Researcher: The surface this binder covers is a helix with neighbouring strands and loops, where hydrophobic side chains lie among arginines and lysines. It belongs to nucleoside-diphosphate kinase from unclassified Candidatus Micrarchaeota.

Target sequence: MEALVLSQKPAREERTLLFFKPDLAESGREPEAEKDLLKRLKALGLRVVKKAKAKPSRKTIEEHYAEHVGKLFYPELVNSVSEHEIALFVVEGTDAVKKCRKMMGATDPAKAAPNSFRARWATDKTRNAIHGSASVEDAERELRIWAPYLLGKRK

Starting minibinder, 63 residues: MLSAAEQIERYIDELRRMIERASSSEQAEDLRDALLFLEVLRNSGASDPELISFAREIIEEYQ

Predicted complex (target, then binder):
């Protein structure tokens, strides 16, 4: 019995970070969009293991988008999210990163599959409703960055 | 004496045991939050002293 447990360590759970951007989170439609998101995740065999609402500090957004420091669009990108309400979701399950990215659809709604999240909820290429981590490595970095907001007891 | 990775595994095991015997939903939720973020560290191979300290504080609070 104990030998079987030791020889069958569970596979690593894959996790990703999603968040509704301010264009969706502040739209008045966030509760409906959350219901739709949860339904889509369940259909993919994924589950939300933590959710939180946040108004992230500028520092947090600067860390989140650190790869864009020095680019002309960076200040506007940071301003667009900093101190605005967003809705955070930690999603867990097999292939969570890839499945969520596919479910979200292309950044350009005109190219997004008709059933994708962005086809339903995005306004345009710029106000595209939702963030999802681009890779497993990005997801793990982002989860550490956002931990203070996800845990709710810090600050 | 223990490496950060070994300490993280120790805390994960402790948190799982404590969740099984948690006496309130608030206690269970705090324990599951600590477990979640230690699993993030374990899976990435990262060490984050603030997250490790958070988990230790939760363990000490509910022992």
């Amino acid at each position: 019995m104990e030998a079987l447990v030791l020889s069958q360590k569970p596979a690593r759970e894959e996790r990703t970070l999603l968040f509704f951007k301010p264009d969706l989170a502040e739209s008045g439609r966030e509760p409906e969009a959350e219901k739709d998101l949860l339904k889509r995740l369940k259909a993919l065999g994924l589950r939300v293991v933590k959710k939180a609402k946040a108004k992230p500090s500028r520092k947090t957004i600067e860390e989140h988008y650190a790869e864009h420091v020095g680019k002309l669009f960076y200040p506007e990108l940071v301003n667009s999210v900093s101190e605005h309400e967003i809705a955070l979701f930690v999603v867990e399950g097999t292939d969570a990163v890839k499945k969520c990215r596919k479910m979200m659809g292309a950044t350009d709604p005109a190219k997004a599959a008709p059933n994708s999240f962005r086809a339903r909820w995005a306004t345009d290429k710029t106000r595209n409703a939702i963030h999802g981590s681009a890779s497993v490595e990005d997801a793990e970095r982002e989860l550490r960055i956002w931990a203070p907001y996800l845990l709710g007891k810090r600050k | 004496m223990l490496s950060a990775a070994e300490q993280i595994e120790r805390y994960i095991d402790e948190l799982r045991r404590m969740i099984e015997r948690a006496s309130s939903s608030e206690q269970a939720e705090d324990l599951r939050d600590a477990l979640l973020f230690l699993e993030v560290l374990r899976n990435s191979g990262a060490s984050d002293p603030e997250l490790i300290s958070f988990a230790r504080e939760i363990i000490e609070e509910y022992q």

Modeller: Every structure here, and every gain, loss or unchanged result, is computed rather than measured. Each step edits the template, meaning the best design so far.

Researcher: Does N43R, in binder helix 2, make it stick better?

Modeller: No, predicted binding is worse. N43 rests against the target's R12 and hydrogen-bonds with R12 and the backbone of E13. The arginine has no reliable placement, possibly because the target's R12 and R15 repel it.

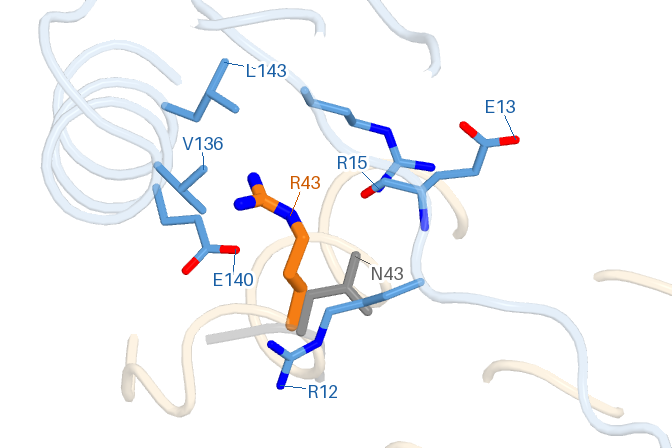
N43R is overlaid on the earlier pose, with the old side chain gray, the new one orange and target residues, including R12, E13 and R15, blue. Each close-up shows one of several predicted models, with close polar atoms joined by dashes; the text goes by what most predictions agree on, which may be fewer bonds.

Researcher: How do L41Y in helix 2 and A46S in the following loop alter the interaction?

Modeller: The modelled interaction is diminished. Both original residues lean on the target's R144, and neither replacement can be located with confidence. Added bulk or polarity may fit poorly there, but their effects cannot be separated.

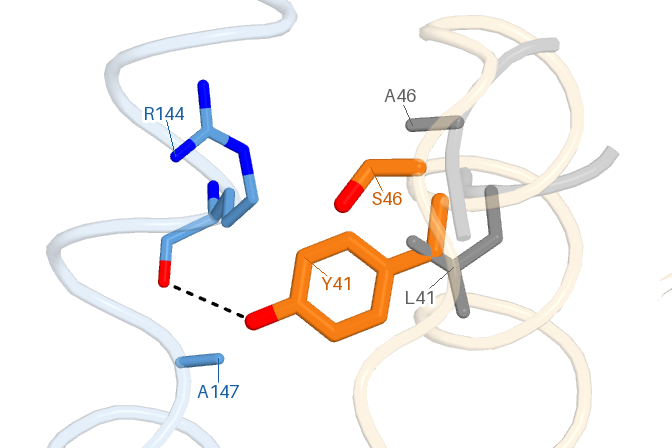
L41Y and A46S are shown with target R144 and A147.

Researcher: Which binds more tightly, the template or a variant with D30W and D33Q in helix 2?

Modeller: The template is predicted to. D30 only grazes the target's K153, but D33 forms a salt bridge with its K50 and touches its L151. The variant's pose is uncertain. Removing negative charge beside lysines is a plausible cost.

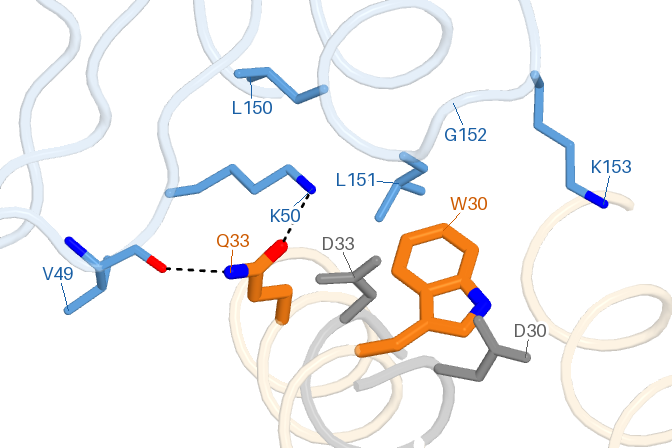
D30W and D33Q appear with target K50, L151 and K153.

Researcher: Is complex formation favoured by D48E in the loop with F54T in helix 3?

Modeller: It is computed to be disfavoured. D48 brushes target R144 and F54 covers target L151, while the new contacts are unresolved. Threonine may be too small to replace the ring, though either edit could be responsible.

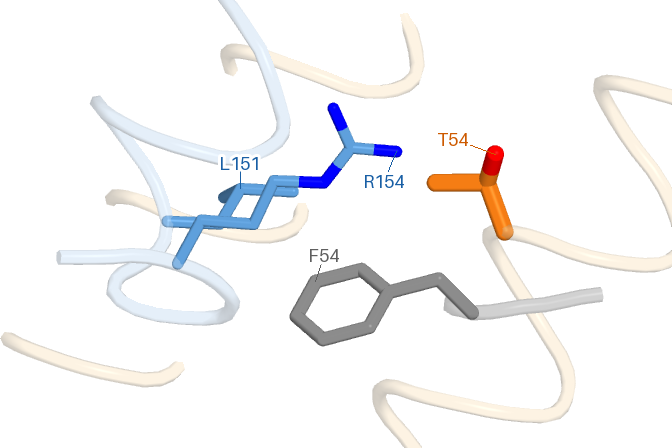
F54T is shown with target L151 and R154.

Researcher: Does I58V, in helix 3, improve binding?

Modeller: No, predicted binding stays roughly where it was. I58 has no steady partner, whereas valine meets the target's R154. That contact brings no evident advantage, so the template keeps isoleucine.

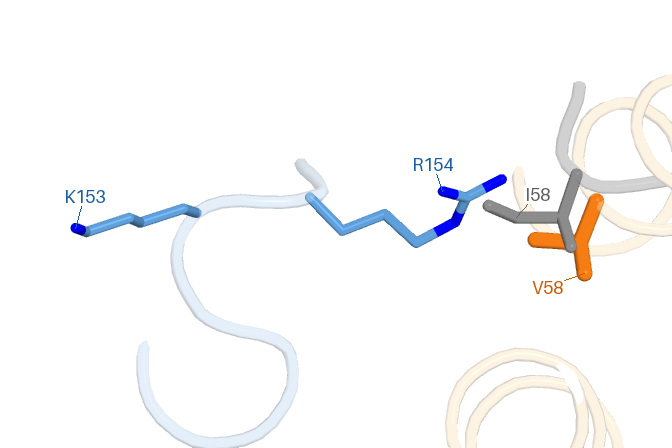
I58V appears with target K153 and R154.

Researcher: What do D33E in helix 2 and D48F in the loop do to the interaction?

Modeller: They are predicted to diminish it. D33 pairs with target K50 and D48 lies at the edge of target R144, but the variant has no dependable pose. Glutamate keeps the charge while changing its reach, and phenylalanine removes a charge. Either might matter.

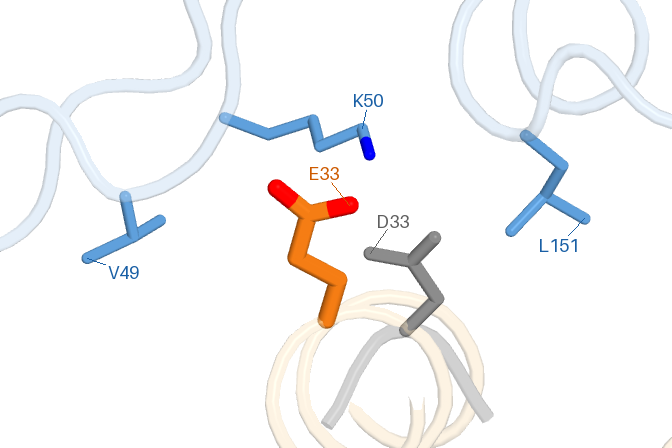
D33E is overlaid on the earlier pose near target V49, K50 and L151.

Researcher: Compare L36K, in helix 2, with the template. Which holds more tightly?

Modeller: The template, by prediction. L36 lies against the target's R15, and where the lysine settles is unclear. A positive charge probably suits that spot poorly, with target K50 also nearby.

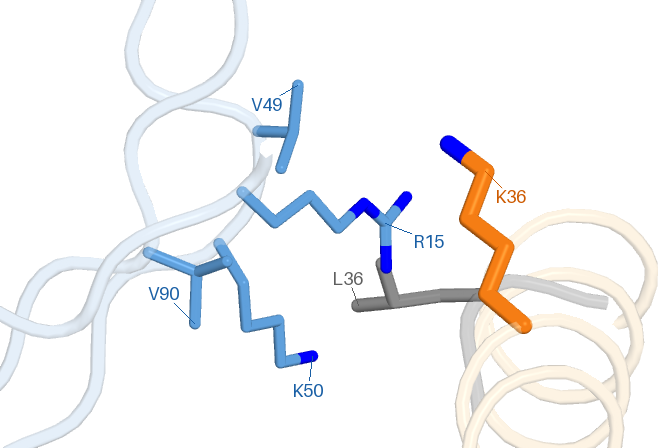
L36K is shown among target R15, V49, K50 and V90.

Researcher: Does E50D, in helix 3, favour or disfavour the complex?

Modeller: Neither; modelled formation is essentially unaffected. Neither acid makes a lasting contact with the target, which may explain why length matters little. The edit is not kept.

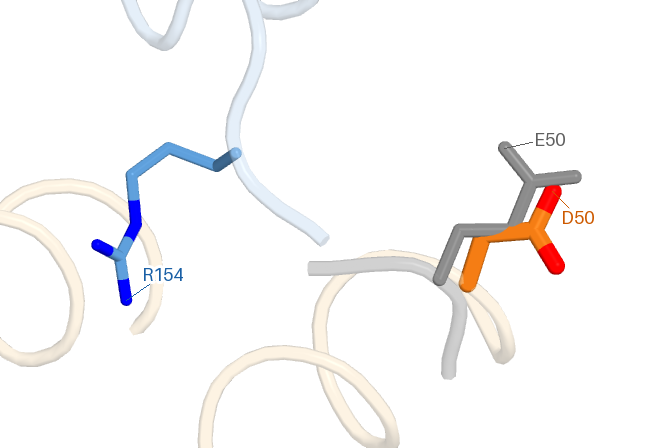
E50D appears with target R154.

Researcher: Does V40T, in helix 2, help the binder stick?

Modeller: No, binding is expected to worsen. V40 sits against the target's L143, while threonine cannot be placed reliably. The two are similar in size, so the likely cost is a hydroxyl facing a hydrophobic neighbour.

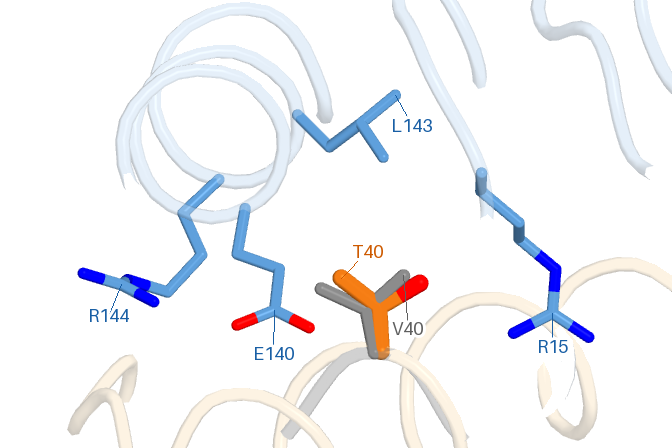
V40T is overlaid on the earlier pose near target E140, L143 and R144.

Researcher: How does the interaction change with D33A and F37A, both in helix 2?

Modeller: It weakens in the prediction. Alanine cannot reproduce the D33 salt bridge to target K50, or the reach of F37 across target L143, A147, L150 and L151. The new arrangement is uncertain, as is each edit's share of the loss.

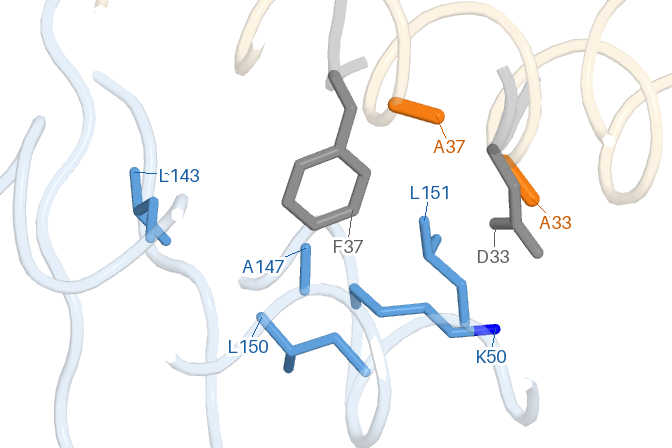
D33A and F37A are shown with target K50, L143, A147, L150 and L151.

Researcher: Which binds more tightly, the template or the helix 2 variant with L41Q and N43W?

Modeller: The template has the predicted advantage. L41 contacts target R144, and N43 hydrogen-bonds to target R12 and E13. No clear pose emerges for the variant. Tryptophan may crowd that polar site, but glutamine could contribute too.

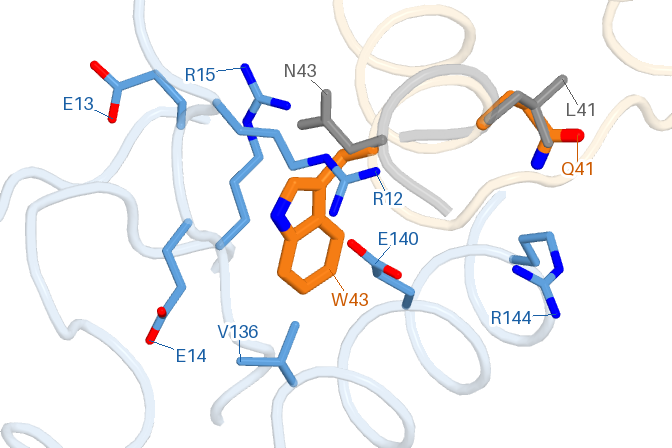
L41Q and N43W are overlaid on the earlier pose near target R12, E13 and R144.

Researcher: Is complex formation favoured by F37V in helix 2 with E57D in helix 3?

Modeller: Strongly favoured in the prediction, and this becomes the template. Where F37 spreads over target L143, A147, L150 and L151, valine only skims A147 and L151. Position 57 has no steady contact before or after.

Elsewhere, binder L36 gains target K50, binder V40 gains target R144, and binder D48 forms a salt bridge with R144. Binder D33 and L41 lose their packing on target L151 and R144, respectively. A smaller residue at 37 may let the helix seat better, although F37V is never tested apart from E57D.

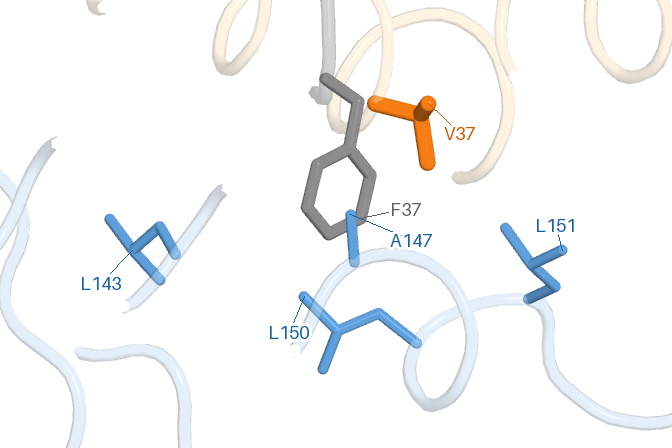
F37V appears with target L143, A147, L150 and L151.

Researcher: Do L36W in helix 2 and F54E in helix 3 improve on this template?

Modeller: No, predicted binding is far worse. L36 rests on target R15 and K50, and F54 on target L151 and R154. Their replacements have no trustworthy position. Tryptophan may be too large, and glutamate may be a poor cover for leucine.

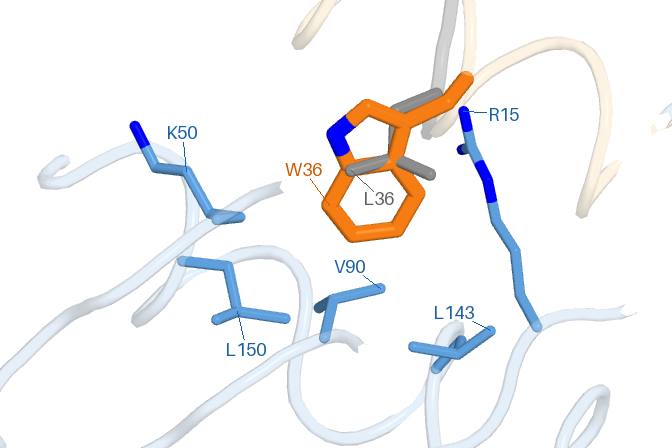
L36W is shown with target R15, K50 and V90.

Researcher: How does L41Y alone alter the interaction?

Modeller: The computed interaction is greatly diminished. L41 now makes only glancing contact with target R144, and the tyrosine variant's pose is unresolved. So light a contact does not explain the loss, though the larger ring may obstruct helix 2 as it seats.

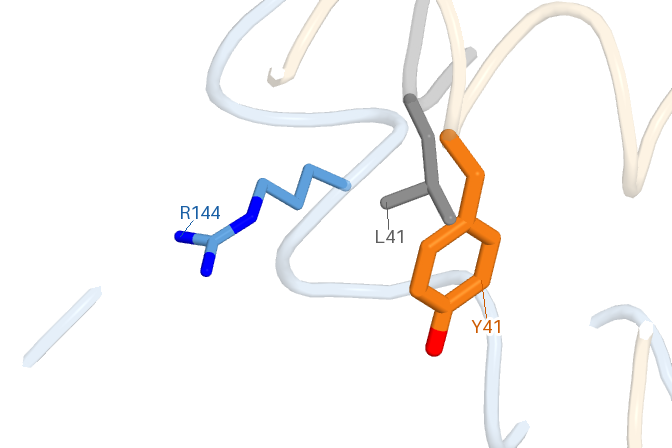
L41Y appears with target R144.

Researcher: Between V40I and the template, which binds more tightly?

Modeller: The V40I variant, by a large predicted margin, so it becomes the template. Isoleucine touches the same target residues as valine, L143 and R144. Binder S44 gains packing against R144, while binder R16 comes near the like charge of target K9. The extra carbon probably fills hydrophobic space better, consistent with the loss from polar threonine here.

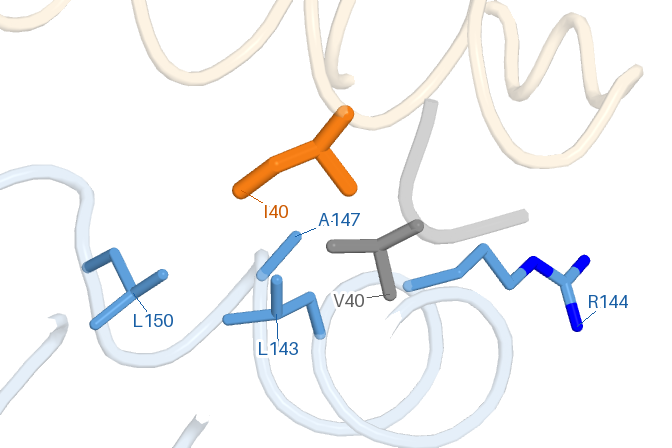
V40I is shown among target L143, R144, A147 and L150.

Researcher: Does D48N, in the loop, favour or disfavour the complex?

Modeller: It is predicted to disfavour it. The D48 salt bridge to target R144 disappears, and asparagine finds no steady partner. Binder N43 also loses contact with target E140. Since the shape hardly changes, the negative charge seems to be what counts.

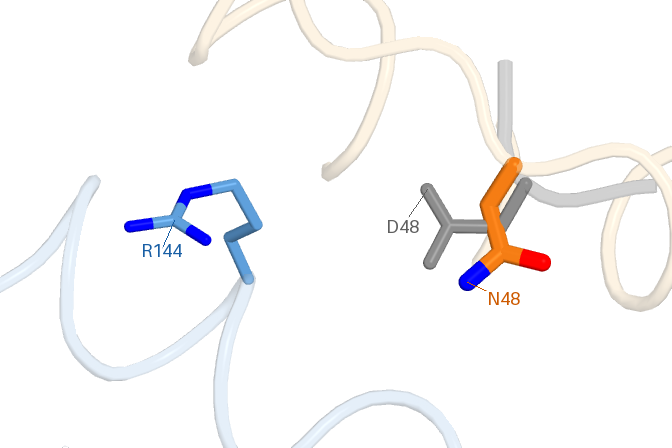
D48N appears with target R144.

Researcher: Does the binder stick better with N43R in helix 2 and I58A in helix 3?

Modeller: No, modelled binding is worse. N43 lies against target E140. Arginine instead touches target R12 and hydrogen-bonds to the backbone of E13, but brings its charge close to R12 and R15. Alanine loses the contact I58 now has with target R154, and the binder's D48 salt bridge goes too. Repulsion and lost contacts may outweigh the new bond.

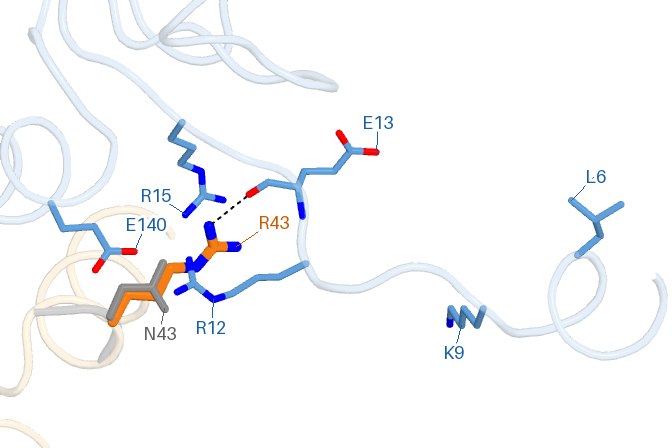
N43R is shown with target R12, E13, R15 and E140.

Researcher: How do G45N in the loop and F54Y in helix 3 affect the interaction?

Modeller: The predicted interaction is diminished. Position 45 has no stable target contact either way, and tyrosine retains the ring's contacts with target L151 and R154. However, binder N43 loses target E140, and binder L51 loses target L151. That suggests a shift in seating, which either edit could cause.

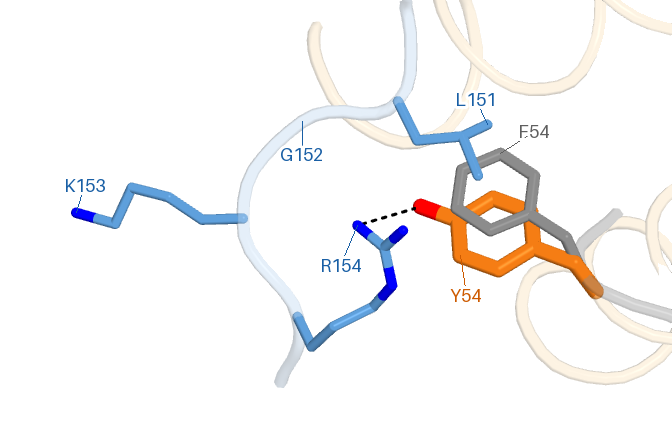
F54Y appears near target L151 and R154, with the old binder overlaid on the new pose.

Researcher: Which is tighter, the template or N43R combined with the loop edit A46S?

Modeller: The template is expected to be. Arginine keeps the contact with target E140, and serine the one with target R144, but the arginine sits near positive R12 on the target. The binder's D48 salt bridge is lost. Binder R16 moves away from target K9, apparently without making up the difference.

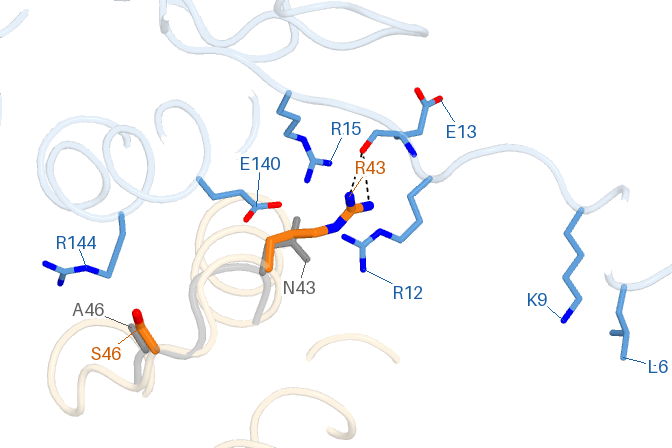
N43R and A46S are shown with target R12, E140 and R144.

Researcher: Which design is best overall?

Modeller: The one carrying F37V, V40I and E57D. It is predicted to bind far better than the start, with a confidently modelled interface.

Its sequence: MLSAAEQIERYIDELRRMIERASSSEQAEDLRDALLVLEILRNSGASDPELISFARDIIEEYQ

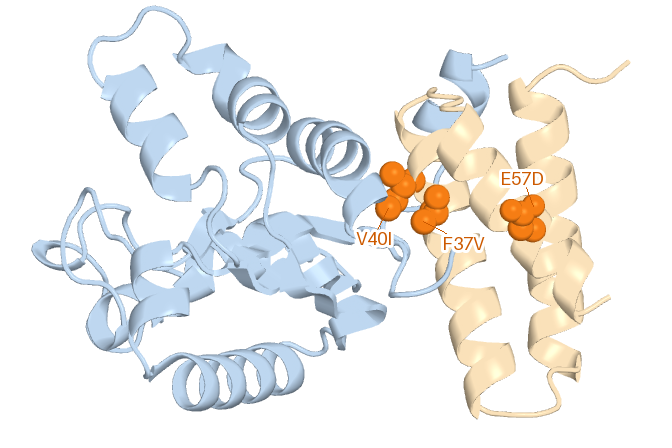
The whole final complex shows the target in pale blue and the binder in pale orange, with the F37V, V40I and E57D side chains as orange spheres.

Researcher: What does this target want from a binder?

Modeller: The predictions favour a closely fitted hydrophobic centre. On the binder, that means isoleucine at 40 against target L143 and R144, leucine at 36 against target R15 and K50, and L51 and F54 over target L151. Valine at 37 is favoured in company with E57D, but smaller is not reliably better, since alanine there loses in company with D33A.

Around that centre, they favour acids facing the target's positive residues: binder D33 with K50, E39 with R15, D48 with R144, and D30 and E61 with R154. Only the D48 charge is tested by a single edit. Binder N43 on target E140, S44 and A46 on target R144, and I58 on target R154 fill out the rim.

The predictions argue against positive charge at binder positions 36 and 43, a polar side chain at 40, tyrosine at 41 and neutralising 48. They also favour keeping phenylalanine at 54, though that evidence comes only from paired edits.